User: The target is the restriction endonuclease XamI from Actinomycetes, possibly just one domain of it, and the binder is an antibody Fv.

Target sequence: MLGSRKADIVVGLWDDRVLAIECKVSNSKVNSVKRIKNDAAVKARSWIQEFGTQLIVPAAVISGVFHPPNLLSAQADGLTIWWAHDLDQMVDWIRRTGG

Starting Fv: VH: EVQLVQSGAEVKKPGSSVKVSCKASGYTSTYALINWVRQAPGQGLEWMGEIRTFNGRTFYAQKFQGRVTITADKSTSTAYMELSSLRSEDTAVYYCARRDLTPPDPSPKYYWGQGTTVTVSS VL: DIQMTQSPSSLSASVGDRVTITCRISENIGDGLAWYQQKPGKAPKLLIYAADFLQDGVPSRFSGSGSGTDFTLTISSLQPEDFATYYCQHKYKHIRTFGQGTKLEIK

Which site are we looking at?

Expert: It combines target loop and strand residues Trp14 to Arg17, Thr53 to Leu55 and Thr80 with much of the mostly helical stretch from Asp92 to Gly99. All structures and changes in binding described here are computed, not measured. Numbering runs sequentially along each chain, without an antibody scheme. Each candidate is compared with the parent sequence, meaning the best design so far.

User: What does heavy-chain Arg99Tyr + light-chain Ala50Met do?

Expert: It ranks worse. The mutations lie in CDR-H3 and CDR-L2, but neither this candidate nor the starting Fv is placed reliably on the target, so contacts cannot explain the result.

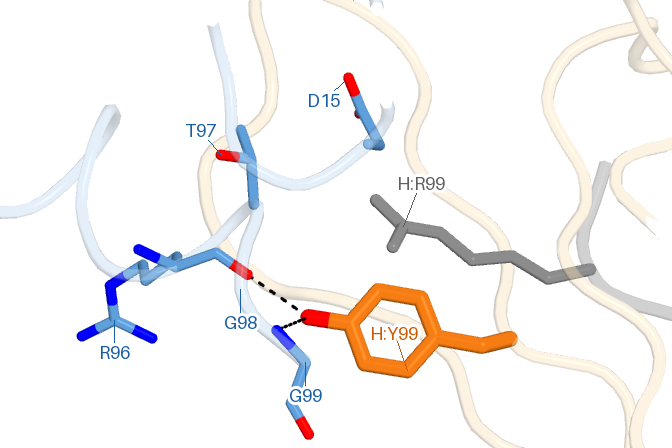
Heavy-chain Arg99Tyr, with the old side chain gray, the new one orange, and target Asp15 and Arg96 to Gly99 blue. These views use one predicted model apiece and draw its polar contacts as dashes; the text counts only contacts that most of the models share.

User: And heavy-chain Arg99His alone?

Expert: This also scores below the parent sequence. Both replacements remove a long, positively charged side chain, which may matter, though the binding geometry remains uncertain.

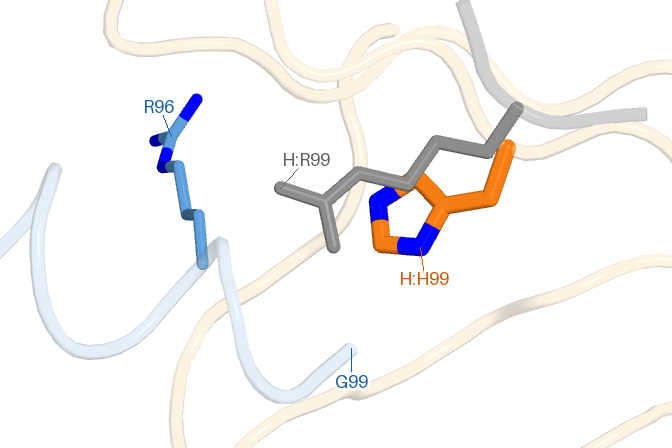
Heavy-chain Arg99His near target Arg96 and Gly99, with the old binder overlaid on the new pose.

User: How about heavy-chain Tyr31Gln?

Expert: The ranking is essentially unchanged, so tyrosine stays. Exchanging this CDR-H1 ring for an amide yields no trustworthy pose to interpret.

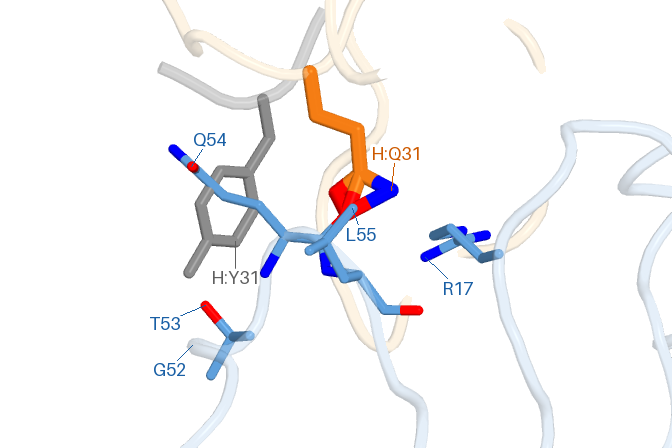
Heavy-chain Tyr31Gln with target Arg17 and Gly52 to Leu55.

User: What about heavy-chain Pro103Phe + light-chain Phe53Val?

Expert: That is a poorer predicted binder. CDR-H3 gains an aromatic ring while CDR-L2 loses one. The placement is still unresolved, and neither mutation can be blamed separately.

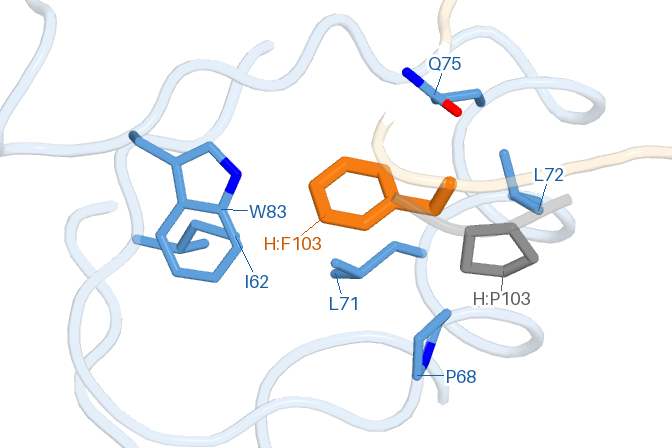
Heavy-chain Pro103Phe near target Ile62, Leu71, Leu72 and Trp83, with the old binder overlaid on the new pose.

User: And heavy-chain Phe59Val + Pro103Leu?

Expert: It ranks worse, again without dependable contacts. Both candidates that replace Pro103 fall behind, so its rigidity may help CDR-H3, but the accompanying mutations, here in CDR-H2, could equally be responsible.

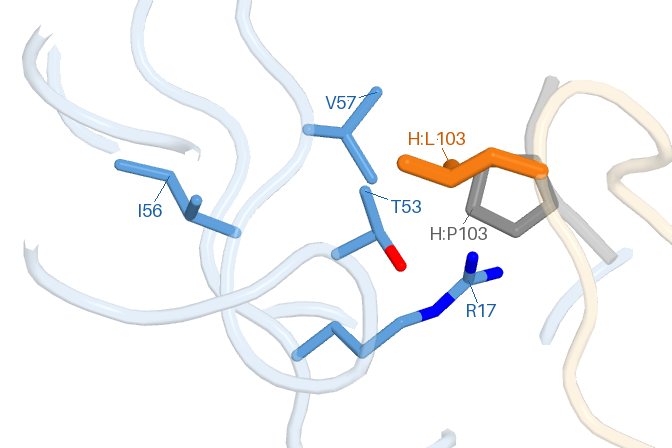
Heavy-chain Pro103Leu with target Arg17, Thr53, Ile56 and Val57.

User: What happens with light-chain Lys91Arg?

Expert: The modelled interaction gets stronger, and this becomes the parent sequence. The Fv now adopts a credible pose, with this CDR-L3 arginine resting against target Trp14 and Gly98 and hydrogen bonding to the Gly98 backbone. Since the charge is unchanged, the gain probably comes from arginine's flat guanidinium group, which suits both aromatic surfaces and backbone carbonyls.

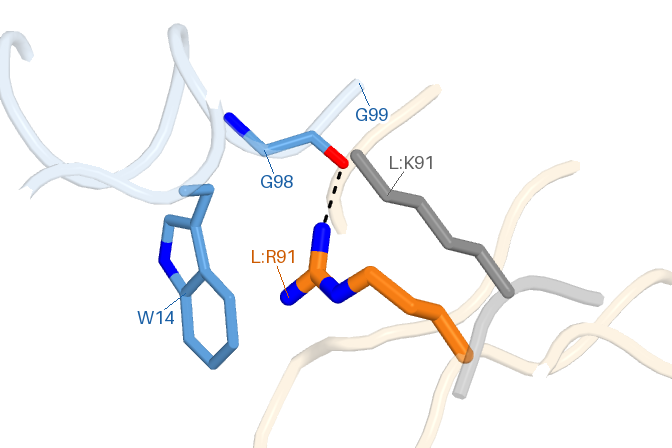
Light-chain Lys91Arg with target Trp14, Gly98 and Gly99.

User: How does light-chain His94Val fare?

Expert: It scores below the new parent sequence. The CDR-L3 histidine grazes target Trp14, whereas valine makes no lasting contact. Heavy-chain Arg99 also ends up near target Arg17, so repulsion may add to the cost.

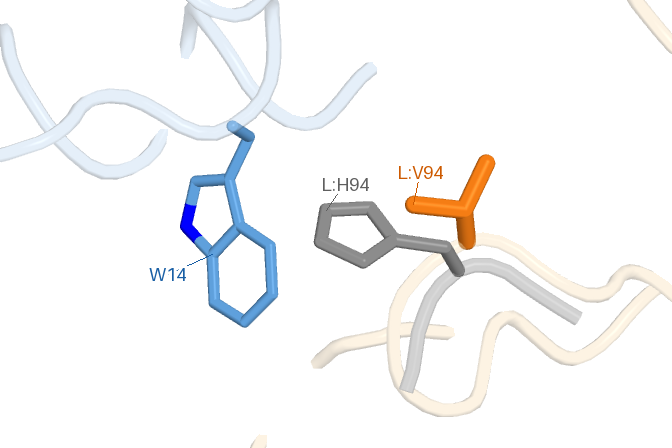
Light-chain His94Val with target Trp14.

User: And light-chain Phe53Tyr?

Expert: The candidate ranks worse. In CDR-L2, phenylalanine lies against Asp92, Arg95 and Arg96 of the target helix, and with tyrosine the pose becomes uncertain. The added hydroxyl may be hard to accommodate there.

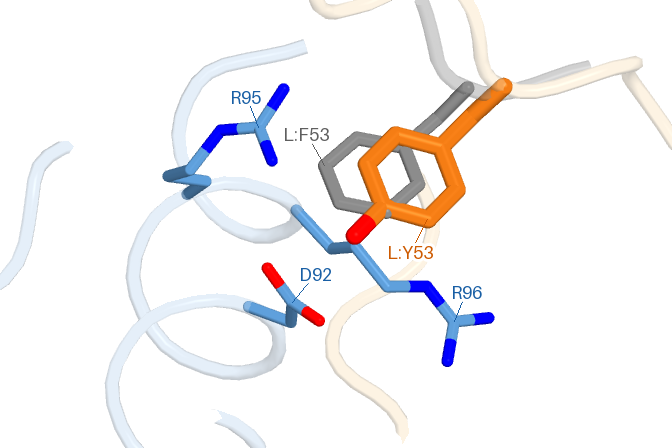
Light-chain Phe53Tyr with target Asp92, Arg95 and Arg96.

User: What does light-chain Tyr49Trp do?

Expert: It gives a far poorer predicted binder. This framework tyrosine sits against target Arg96 and Gly99, and tryptophan leaves no reliable placement. The larger ring may not fit, or the hydroxyl may be missed.

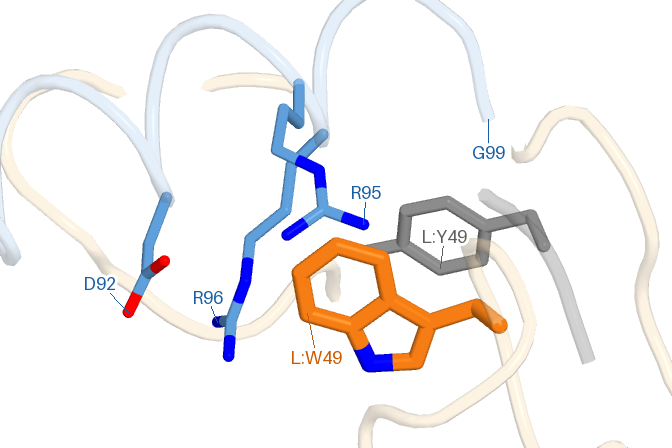
Light-chain Tyr49Trp with target Asp92, Arg95, Arg96 and Gly99.

User: How about heavy-chain Pro106Tyr?

Expert: The modelled interaction weakens. This CDR-H3 proline nestles against target Trp93 and Arg96, while tyrosine finds no steady partner. Heavy-chain Thr102 gains a backbone hydrogen bond to target Arg17, and heavy-chain Pro104 meets target Val57 and Trp93, but these apparently cannot replace the compact ring's fit.

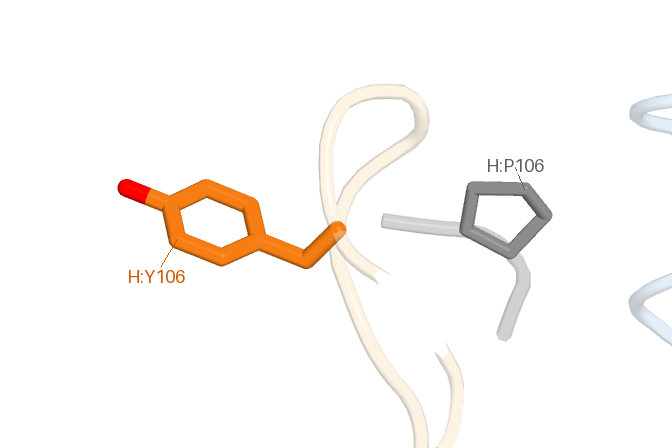
Heavy-chain Pro106Tyr, with the old binder overlaid on the new pose and no target residue near enough to draw.

User: And heavy-chain Pro103Asp?

Expert: It ranks worse. Proline touches target Thr53, a contact aspartate does not keep. Heavy-chain Tyr110 also loses its hydrogen bond to the target Gly99 backbone, although light-chain Tyr49 gains one to target Arg96. This single mutation supports the idea that proline helps shape CDR-H3.

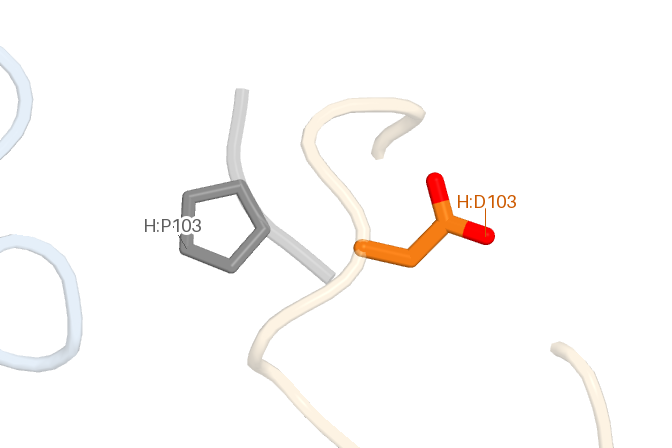
Heavy-chain Pro103Asp, with the old binder overlaid on the new pose and no target residue within drawing range.

User: What about its neighbour, heavy-chain Pro104Ser?

Expert: It scores about level with the parent sequence and is not kept. Proline only brushes target Thr80 and Trp93, while serine hydrogen bonds to Trp93 through its backbone. Heavy-chain Tyr31 also meets target Leu55, and the heavy-chain Thr102 backbone bonds to target Arg17. Added contacts evidently need not improve predicted binding.

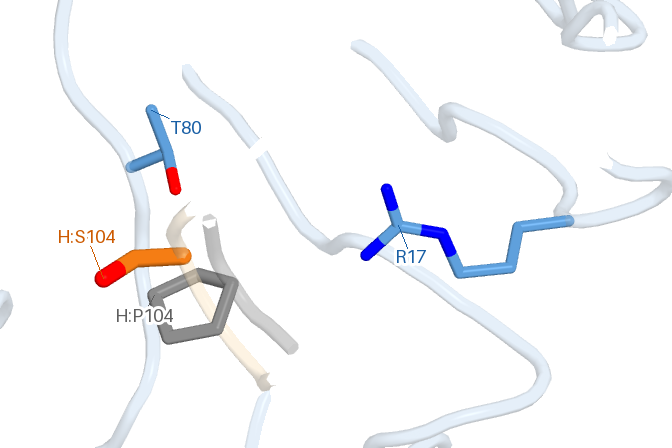
Heavy-chain Pro104Ser with target Arg17 and Thr80.

User: What happens with heavy-chain Tyr110Leu?

Expert: The candidate ranks far worse. This CDR-H3 tyrosine hydrogen bonds to the backbone of target Gly99, and with leucine the Fv has no well-defined placement. The loss could reflect the hydroxyl, the ring or both.

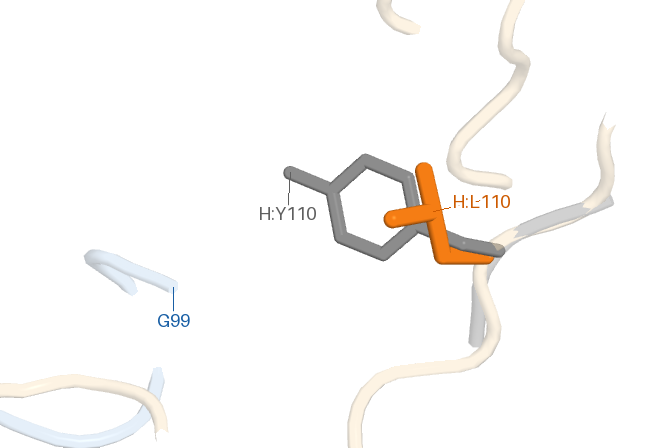
Heavy-chain Tyr110Leu near target Gly99, with the variant overlaid on the earlier design's pose.

User: And light-chain His94Thr?

Expert: It is a poorer predicted binder. Histidine's slight contact with target Trp14 gives way to an uncertain pose. Polar threonine and nonpolar valine both fall short, suggesting that small branched side chains cannot stand in for the imidazole ring.

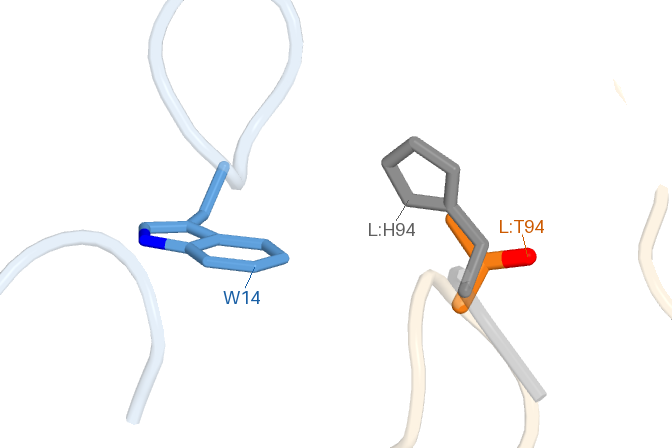
Light-chain His94Thr with target Trp14.

User: How does heavy-chain Phe54Asn fare?

Expert: It scores above the parent sequence and is carried forward. The CDR-H2 phenylalanine lies against target Asp16 and Leu55. Asparagine keeps the Leu55 contact, adds one with target Gln54 and hydrogen bonds to that residue's backbone. A small amide plausibly suits these largely polar loops better than a hydrophobic ring.

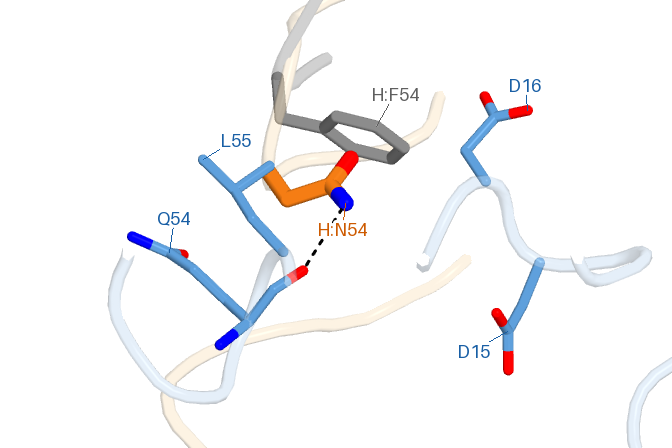
Heavy-chain Phe54Asn with target Asp15, Asp16, Gln54 and Leu55.

User: What about heavy-chain Leu101Ile?

Expert: This ranks better and becomes the parent sequence. The CDR-H3 side chain moves from target Asp15 to Arg17, and the heavy-chain Pro104 backbone switches its hydrogen bond from target Trp93 to Arg17. Light-chain Arg96 loses a bond to the target Gly99 backbone. Branching nearer the backbone may reseat the loop, but these trades do not clearly explain the gain.

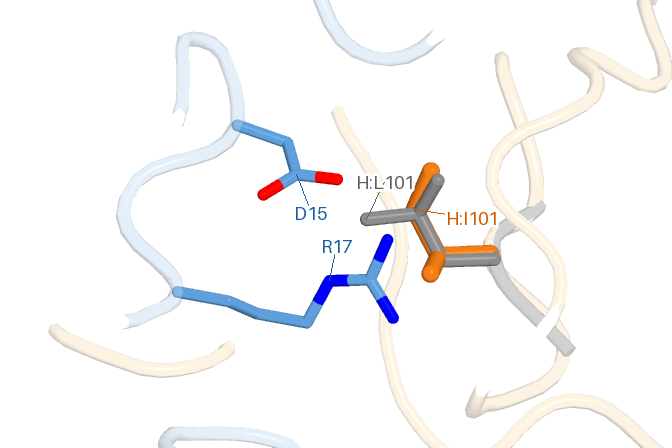
Heavy-chain Leu101Ile with target Asp15 and Arg17.

User: And heavy-chain Tyr110Phe?

Expert: Predicted binding is about the same, and tyrosine stays. In this parent sequence it only skims target Gly99, and phenylalanine has no persistent contact. Set beside the leucine result, this suggests the ring matters more than the hydroxyl, although the backgrounds differ.

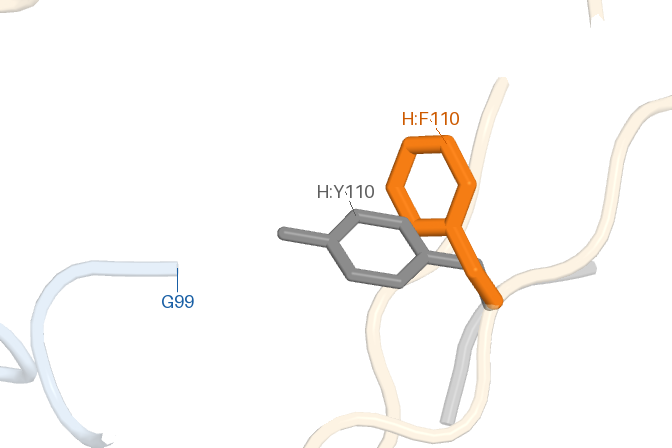
Heavy-chain Tyr110Phe with target Gly99.

User: What does heavy-chain Asn55Thr + Ile101Leu do?

Expert: The modelled interaction gets stronger, and both mutations are kept. In CDR-H2, threonine preserves asparagine's hydrogen bond to target Asp16 and adds packing against it. The restored leucine returns from target Arg17 to Asp15.

Nearby, heavy-chain Tyr31 leaves target Asp15 to hydrogen bond with target Gln54. Heavy-chain Asn54 loses touch with target Leu55 but bonds to the Asp15 backbone, and the heavy-chain Asp105 backbone bonds to target Arg17. Only Thr55 separates this candidate from the earlier, lower-ranked Phe54Asn candidate, so threonine appears helpful. Whether restoring leucine helps is unresolved.

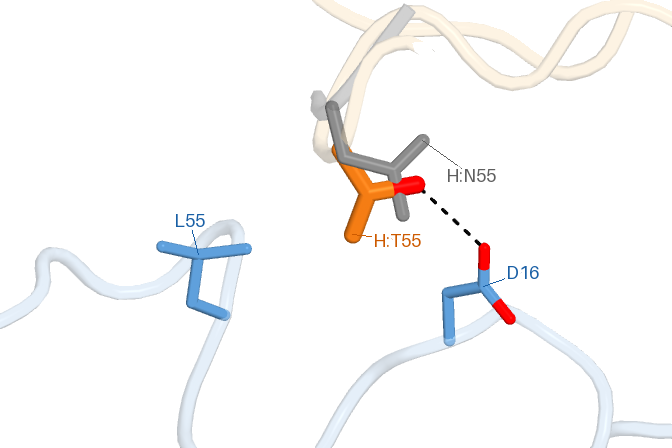
Heavy-chain Asn55Thr with target Asp16 and Leu55.

User: Which design is best overall?

Expert: The one just described, which ranks far better than the start and has a confidently predicted interface. Its net mutations are light-chain Lys91Arg and heavy-chain Phe54Asn + Asn55Thr.

Final Fv: VH: EVQLVQSGAEVKKPGSSVKVSCKASGYTSTYALINWVRQAPGQGLEWMGEIRTNTGRTFYAQKFQGRVTITADKSTSTAYMELSSLRSEDTAVYYCARRDLTPPDPSPKYYWGQGTTVTVSS VL: DIQMTQSPSSLSASVGDRVTITCRISENIGDGLAWYQQKPGKAPKLLIYAADFLQDGVPSRFSGSGSGTDFTLTISSLQPEDFATYYCQHRYKHIRTFGQGTKLEIK

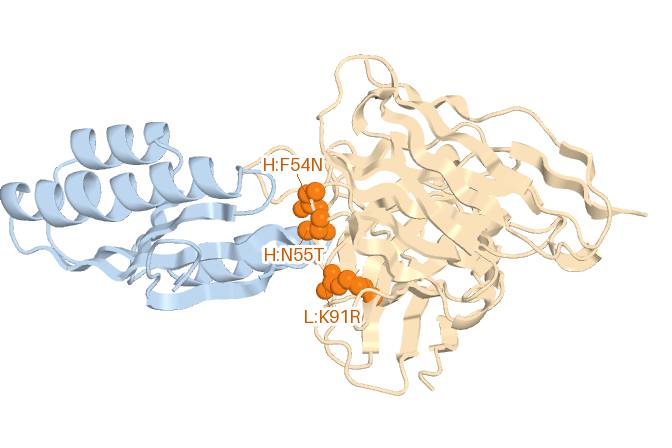
The whole final complex, with the target pale blue, the binder pale orange and side chains that differ from the start as orange spheres.

User: So what does this target want from a binder?

Expert: Around target Trp14 and Gly98, the predictions favor flat, nitrogen-bearing side chains: light-chain Arg91 over lysine, and light-chain His94 over valine or threonine. Along the target helix they favor closely fitting rings, namely light-chain Tyr49 and Phe53 and heavy-chain Pro106. Light-chain Asp31 and Asp52 add salt bridges to target Arg95, though no candidate tests them.

At the target's polar loops, the preference is for small hydrogen-bonding residues, with heavy-chain Asn54 reaching the backbone of target Asp15 and Gln54, and heavy-chain Thr55 engaging target Asp16. That aspartate also pairs with heavy-chain Arg52 and Arg57, both untested. In heavy-chain CDR-H3, the predictions favor keeping Arg99, which bonds to the target Thr97 backbone, along with Pro103, leucine or isoleucine at 101, and an aromatic ring at 110.

They argue against enlarging the rings that face the helix, replacing heavy-chain Pro103 or Pro106, and above all putting tryptophan at light-chain 49 or leucine at heavy-chain 110.